Shaping a minibinder for a Panacea domain

How can a small helical protein grip a surface where aromatic rings and greasy side chains lie among charges and exposed loop backbone? It must cover the nonpolar parts while compensating any polar group that loses its water. That is the problem posed by our target, a bacterial antitoxin SocA-like Panacea domain-containing protein.

The target sequence: MTDVGELARYLLFLFKEQMENVAEEEFDVTPMKLQKLLYYCQGYSLALTGRPMFDEEIEAWQYGPVVPSVYREYKKYGGGSIPLRVIGDEHDVDGADASIARLVVREKGCMSGISLAVTTHGEAPWRDAYEGRYSNRVVSHESLKAFFDAELQQTEMCDEDEDALWMSVGEPLSDMDWEELLAKV

The starting binder, of 66 residues: STPEEDVAVILEALRNGELTAEEAMQQVREVYEAAGLDSDDMDFQLAYALESVKEIARELEREARQ

This is the structural model for those sequences.
């Protein structure tokens, strides 16, 4: 179980690391984009390990899922990029959590915050929880796991992997399996 | 009109070249300042609108380079 503030800092660190290796400036992170990446981290954690990455609740807001404590910390940057200069090198994220965070940055990191907001509107966890402005309903772990289980089956399964998944239903993957699984992505 | 409706007008003006990105962002801030920035929800709506201005501006720059 990872502190959600530490996860947020780790995600920012991963983007800082990538920015040093990328000529294009489209890899920036706004407060809104950070919220969406946290949502994907939690969803993948529930699907791949059977447990949440962090304890904090995700709420369904008008423009997508939000972890309110992290939003309040970073909202001072508004619709602008979180400055690279404030992103530290320290992080206390390891094991499966670190591997999942790297997966999320690799798969979603090039998308803008607007694109991620639109995408999450089309996904069942947000859509089923959202009941209008100011409702702030919680996106349940059950809805996250169900959606992300299906996403993994559709996008990364072949016949051989499908058989392995059926054999492991109801069991979380071990920490050792993370490096091998994520190498295939 | 709602803040969302006012922002839509601003974004259309930006797409049509009637506003610069800087002007559009200022007008978006004025919409939300007038509506009241008294909750995290309203702060989040303002941030979304400002990001929308930036995304449209990037699209216009790409089109201008073609």
């Amino acid at each position: 179980m990872t502190d959600v503030g530490e996860l947020a800092r780790y995600l920012l660190f991963l983007f800082k690391e990538q920015m040093e290796n990328v000529a294009e400036e489209e890899f920036d992170v706004t407060p809104m984009k950070l919220q969406k990446l946290l949502y994907y981290c939690q969803g993948y954690s529930l699907a791949l390990t059977g447990r949440p990455m962090f304890d904090e609740e995700i709420e369904a807001w008008q423009y997508g899922p939000v972890v309110p404590s992290v939003y309040r910390e970073y909202k001072k940057y508004g619709g602008g990029s979180i400055p690279l200069r404030v992103i530290g090198d320290e992080h206390d994220v390891d094991g499966a959590d670190a591997s999942i965070a790297r997966l999320v940055v690799r798969e979603k990191g090039c998308m803008s915050g607007i694109s991620l907001a639109v995408t999450t509107h089309g996904e069942a966890p947000w859509r089923d929880a959202y009941e209008g402005r100011y409702s702030n309903r919680v996106v349940s772990h059950e809805s996250l796991k169900a959606f992300f289980d299906a996403e993994l089956q559709q996008t990364e399964m072949c016949d051989e992997d499908e058989d392995a998944l059926w054999m492991s239903v109801g069991e979380p993957l071990s920490d050792m399996d993370w490096e091998e699984l994520l190498a295939k992505v | 009109s709602t803040p969302e409706e006012d922002v839509a007008v601003i974004l259309e003006a930006l797409r049509n070249g009637e506003l610069t990105a800087e002007e559009a962002m200022q007008q978006v801030r004025e919409v939300y300042e007038a509506a009241g920035l008294d909750s995290d929800d309203m702060d989040f709506q303002l941030a979304y609108a400002l990001e929308s201005v930036k995304e449209i501006a990037r699209e216009l720059e790409r089109e201008a380079r073609q």

Every structure and outcome here is a computed prediction, with no laboratory measurement behind it. Each candidate makes one swap in the current lead, the best binder so far, and replaces it only by ranking higher.

Is the E51K candidate worse at binding than the starting design? Yes, it is predicted to be far worse. Binder Glu51, on helix 3, hydrogen-bonds to target Thr30 and nestles against Met32, Gly79 and Ile114. Lysine reverses the charge, but the resulting complex is too uncertain to show what happens to those contacts.

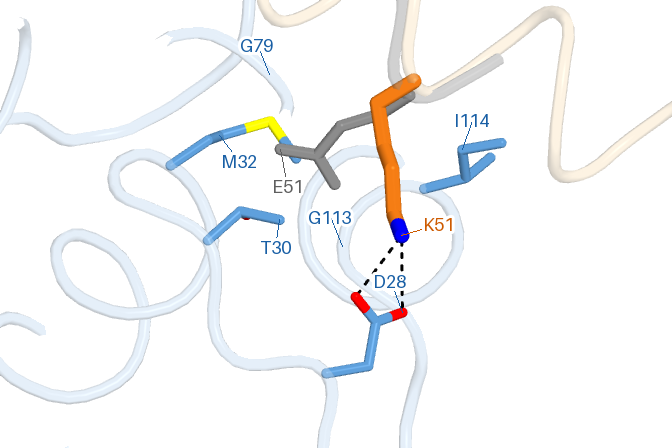
E51K, with the old side chain gray, the new one orange, and target residues including Thr30, Met32 and Ile114 blue. Only one of the repeated predictions is pictured each time, with dashes for its possible hydrogen bonds; the text follows the consensus of the predictions, so the two can differ.

How does F44Y look for binding? Promising: predicted binding improves, and this becomes the current lead. Binder Phe44, on helix 3, sits among target Met32, Trp61, Tyr63, Val66 and Tyr71. Tyrosine keeps those neighbors and adds hydrogen bonds to Lys36 and the Tyr63 backbone, so this largely nonpolar pocket appears to accommodate a hydroxyl.

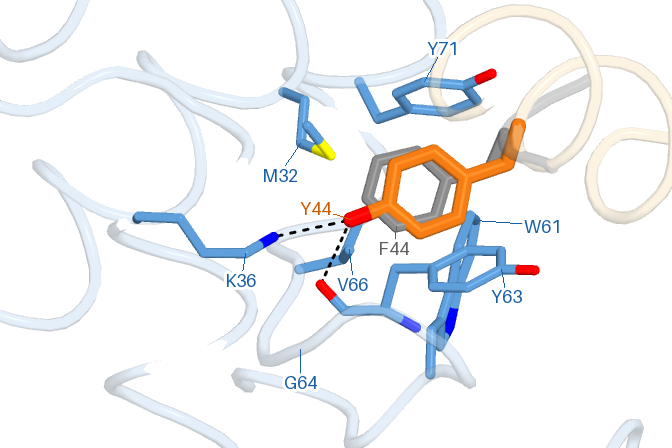
F44Y among target Lys36, Trp61, Tyr63 and Tyr71.

Should E55S bind worse than the current lead? Yes, it is expected to. Binder Glu55, farther along helix 3, hydrogen-bonds to target Ser112 and leans on Ile114. Serine, probably too short to reach, makes no lasting contact.

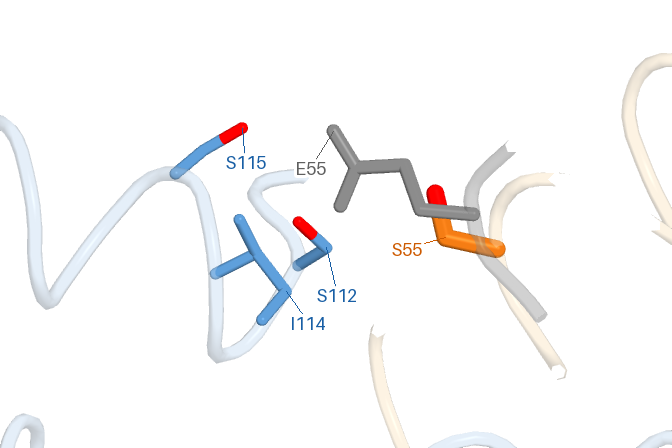
E55S near target Ser112 and Ile114.

Is Q45E a worse binder? No, it is predicted to be about equivalent. Binder Gln45, on helix 3, rests against target Tyr63. Glutamate does too and adds a salt bridge to Arg133, whose benefit may be offset by the cost of stripping water from a charge.

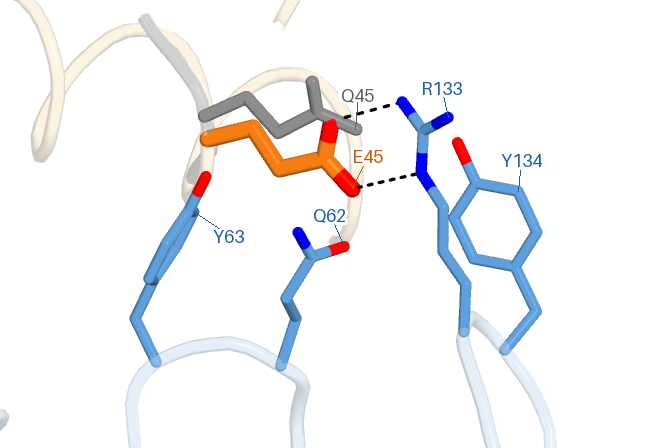
Q45E beside target Tyr63 and Arg133.

How does E51H fare? Poorly: modelled binding deteriorates sharply, and the binder cannot be placed reliably. Histidine's bulky, usually neutral ring presumably cannot stand in for the carboxylate beside target Thr30.

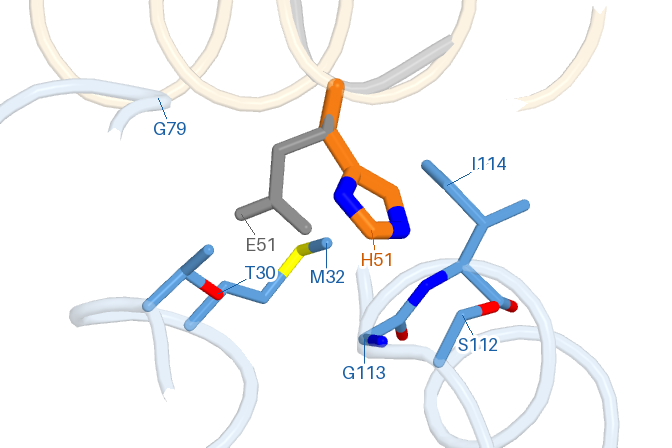
E51H laid onto the earlier design's pose, near target Thr30, Met32 and Ile114.

Should we expect Y44V to weaken binding? No, the prediction is about the same. Valine still touches target Trp61, Tyr63 and Tyr71, but gives up Met32, Val66 and the tyrosine's hydrogen bonds. The contacts do not explain why this costs so little, which cautions against crediting those bonds alone for the earlier gain. Tyr44 stays in the binder.

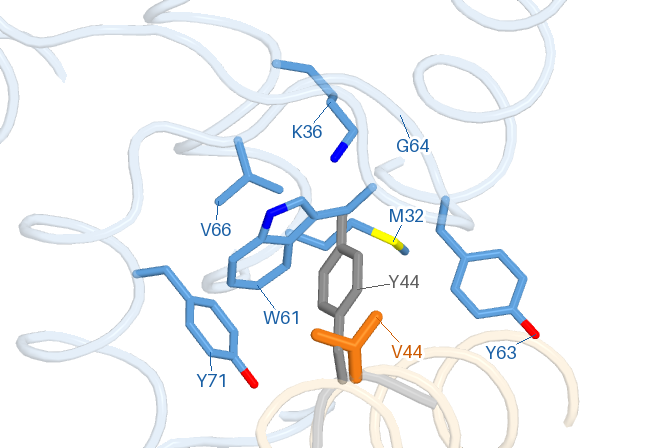
Y44V among target Trp61, Tyr63 and Tyr71.

Is D41Q worse than the current lead? No, it is predicted to bind better, and it is carried forward. Binder Asp41, early in helix 3, lies against target Arg133 and Tyr134. Glutamine keeps Tyr134, reaches Trp61 and hydrogen-bonds to the backbone of Tyr134 and Ser135, while binder Met42 and Gln45 also gain contacts with that loop. A longer, neutral side chain seems to fit better here.

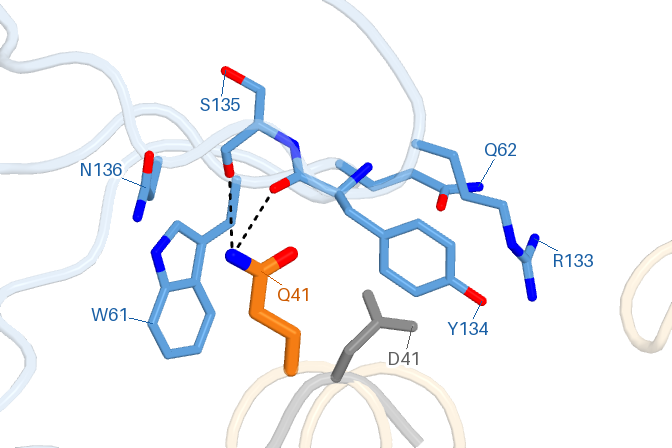
D41Q beside target Trp61, Tyr134 and Ser135.

How does E51V look? Poor, with a large drop in predicted binding. Valine preserves the packing against target Met32, Gly79 and Ile114 but loses Thr30, hydrogen bond included. Nonpolar contact alone is apparently not enough at this position.

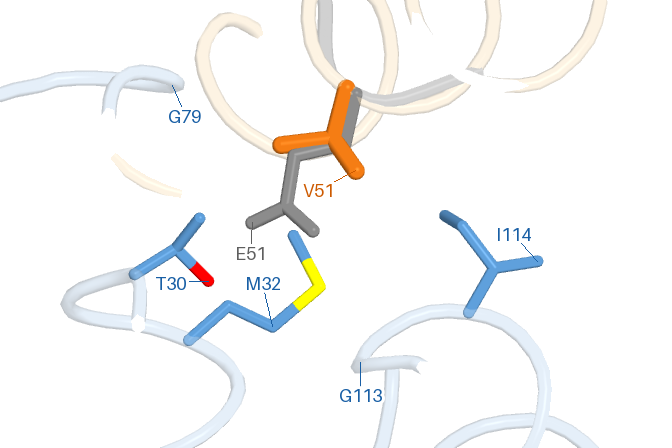
E51V near target Thr30, Met32, Gly79 and Ile114.

Should Y48Q bind less well than the current lead? Yes, far less well by prediction. Binder Tyr48, midway along helix 3, covers target Met32, Tyr63 and Ile114. No trustworthy arrangement emerges with glutamine, whose flexible polar side chain is probably a poor cover for this greasy patch.

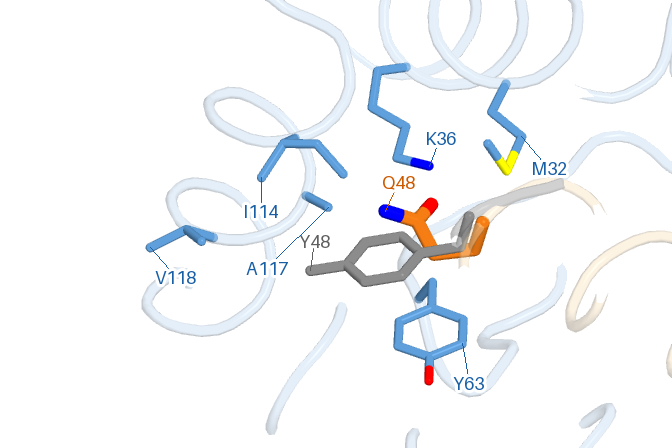
Y48Q near target Met32, Tyr63 and Ile114.

Is R58A worse at binding? No, it is computed to be roughly equivalent. Binder Arg58, late in helix 3, forms a salt bridge with target Asp28, which alanine gives up. Ion pairs at an interface's edge compete with water and often contribute little, as may be true here.

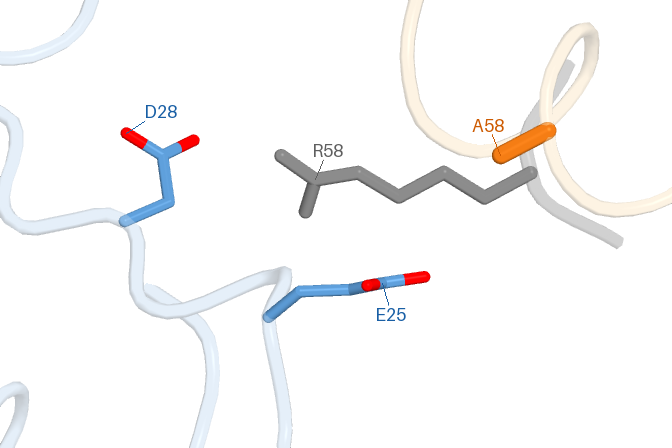
R58A near target Glu25 and Asp28.

How does Q45D look for binding? Unremarkable, with predicted binding essentially unchanged. In the current lead, Gln45 hydrogen-bonds to target Gln62 and Arg133. Aspartate stays against Tyr63 and exchanges those bonds for a salt bridge to Arg133, seemingly an even trade.

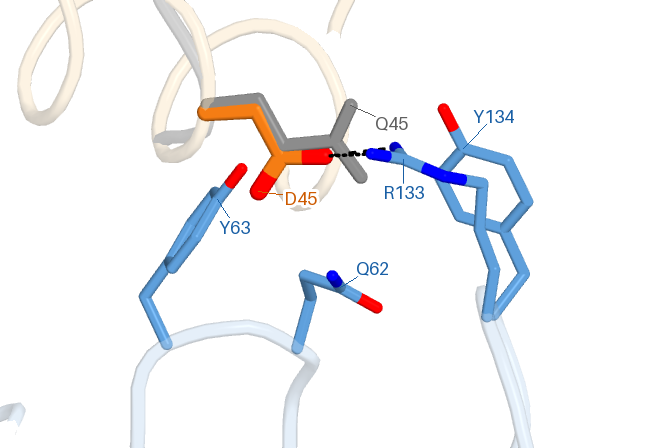
Q45D beside target Gln62, Tyr63 and Arg133.

Would we expect Q45I to bind worse? Yes, much worse. Isoleucine still meets target Tyr63 but cannot hydrogen-bond to Gln62 or Arg133, and binder Glu4 loses its bond to Gln62 too. Since the tolerated aspartate also loses the Gln62 bonds, the likelier problem is having no polar group here at all, or isoleucine's branched shape.

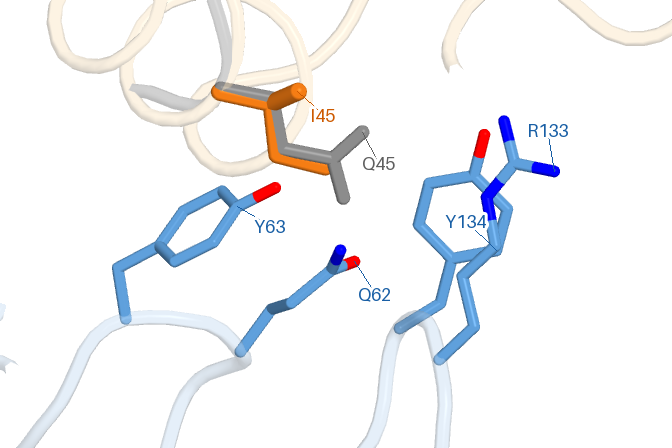
Q45I beside target Gln62, Tyr63 and Arg133.

Is Q41M a weaker binder than the current lead? No, it is modelled as about equal. Methionine forfeits glutamine's hydrogen bonds to the target backbone but keeps Trp61 and Tyr134 and adds Asn136. Reach and neutrality may therefore matter more than those bonds. The binder keeps Gln41.

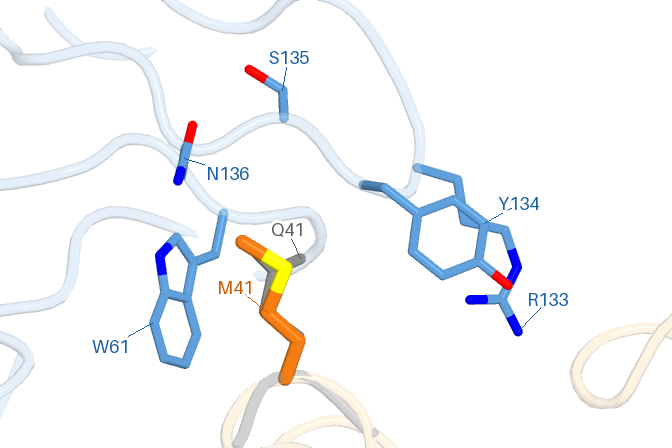
Q41M beside target Trp61, Tyr134 and Asn136.

How does Y48I fare? Badly: predicted binding falls steeply. Isoleucine touches target Met32 and Tyr63 but misses Ile114, and binder Asp40, Gln45 and Glu51 shed contacts as well. Together with the glutamine result, this suggests that the patch needs the breadth of a ring.

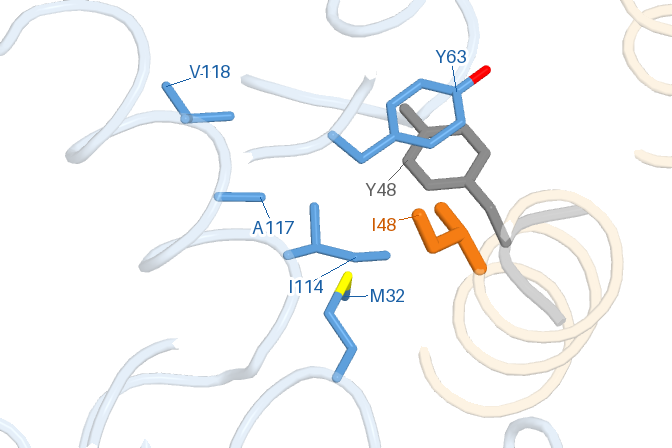
Y48I near target Met32, Tyr63 and Ile114.

Should Q45N bind worse than the current lead? No, it is predicted to bind better, and it takes over. Asparagine retains the hydrogen bond to target Gln62 and the contact with Tyr63 but lets go of Arg133. Meanwhile binder Thr2 meets target Arg133, and binder Tyr48 reaches target Ala117. A shorter neutral amide may seat the helix better while preserving the Gln62 bond, which the similarly sized aspartate loses.

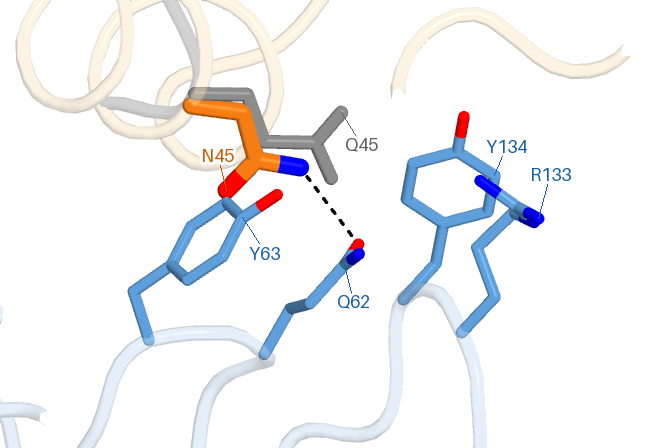
Q45N beside target Gln62, Tyr63 and Arg133.

Is K54R worse at binding? No, the prediction is much the same. Binder Lys54, on helix 3, only grazes target Gly79 and Gly80. Arginine hydrogen-bonds to the Gly79 backbone, perhaps in too exposed a spot to matter.

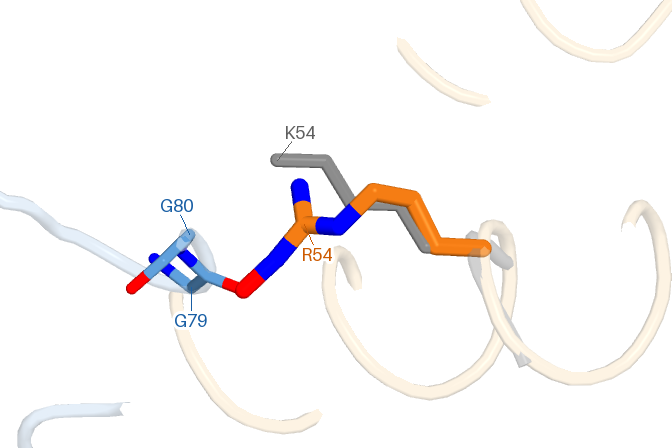
K54R near target Gly79 and Gly80.

How does E4N look? Poor; predicted binding deteriorates. Binder Glu4, on helix 1, hydrogen-bonds to target Gln62 and pairs with the charge of Arg133. Asparagine instead engages target Tyr63, Leu182 and Val185, while other binder residues meet target Trp178. This suggests a rearranged complex whose new contacts do not repay the lost ones.

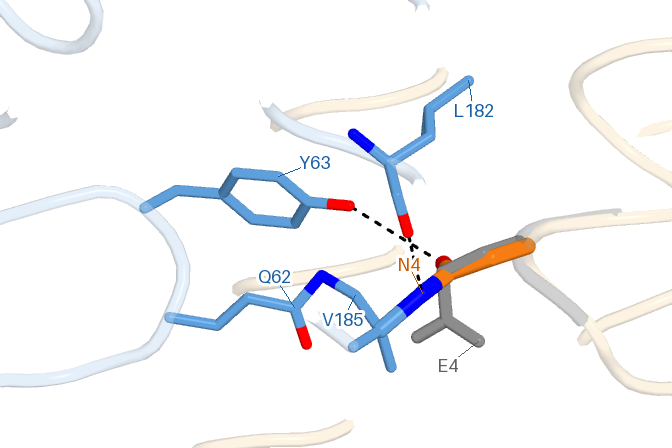
E4N with the old binder laid onto the new pose, near target Gln62, Tyr63, Leu182 and Val185.

The best design of the series is F44Y+D41Q+Q45N, with a confidently modelled interface and far better predicted binding than the start.

Its sequence: STPEEDVAVILEALRNGELTAEEAMQQVREVYEAAGLDSDQMDYNLAYALESVKEIARELEREARQ

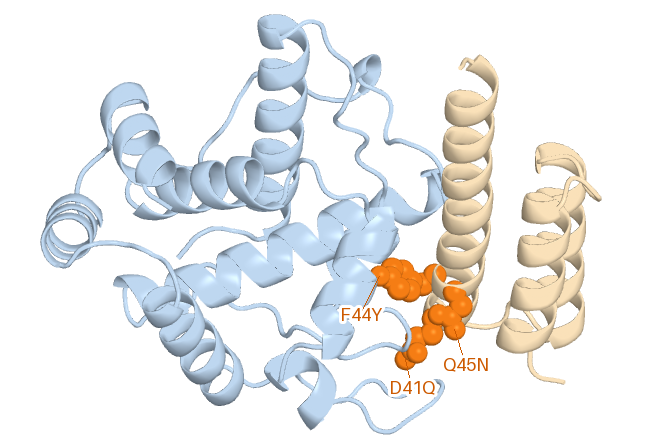
The whole final complex, with the target pale blue, the binder pale orange and the side chains of F44Y+D41Q+Q45N as orange spheres.

What, then, does this target want from a binder? The predictions favor an interface carried by helix 3, with Tyr48 spread over target Met32, Tyr63 and Ile114, and with binder Glu51 bonded to target Thr30. Every replacement tried at these two positions is heavily penalized. They also favor a long neutral side chain at binder position 41, glutamine or methionine, and a polar one at 45, preferably asparagine. At 44, tyrosine outranks phenylalanine, though valine does about as well as tyrosine.

Around that core, the predictions favor keeping binder Glu4 and Glu55, whereas positions 54 and 58 tolerate the swaps tried. They argue against removing the acid at 51 or the ring at 48, and against a branched hydrocarbon at 45. They also warn against assuming that an extra hydrogen bond or salt bridge must help, since either can appear with no gain in predicted binding.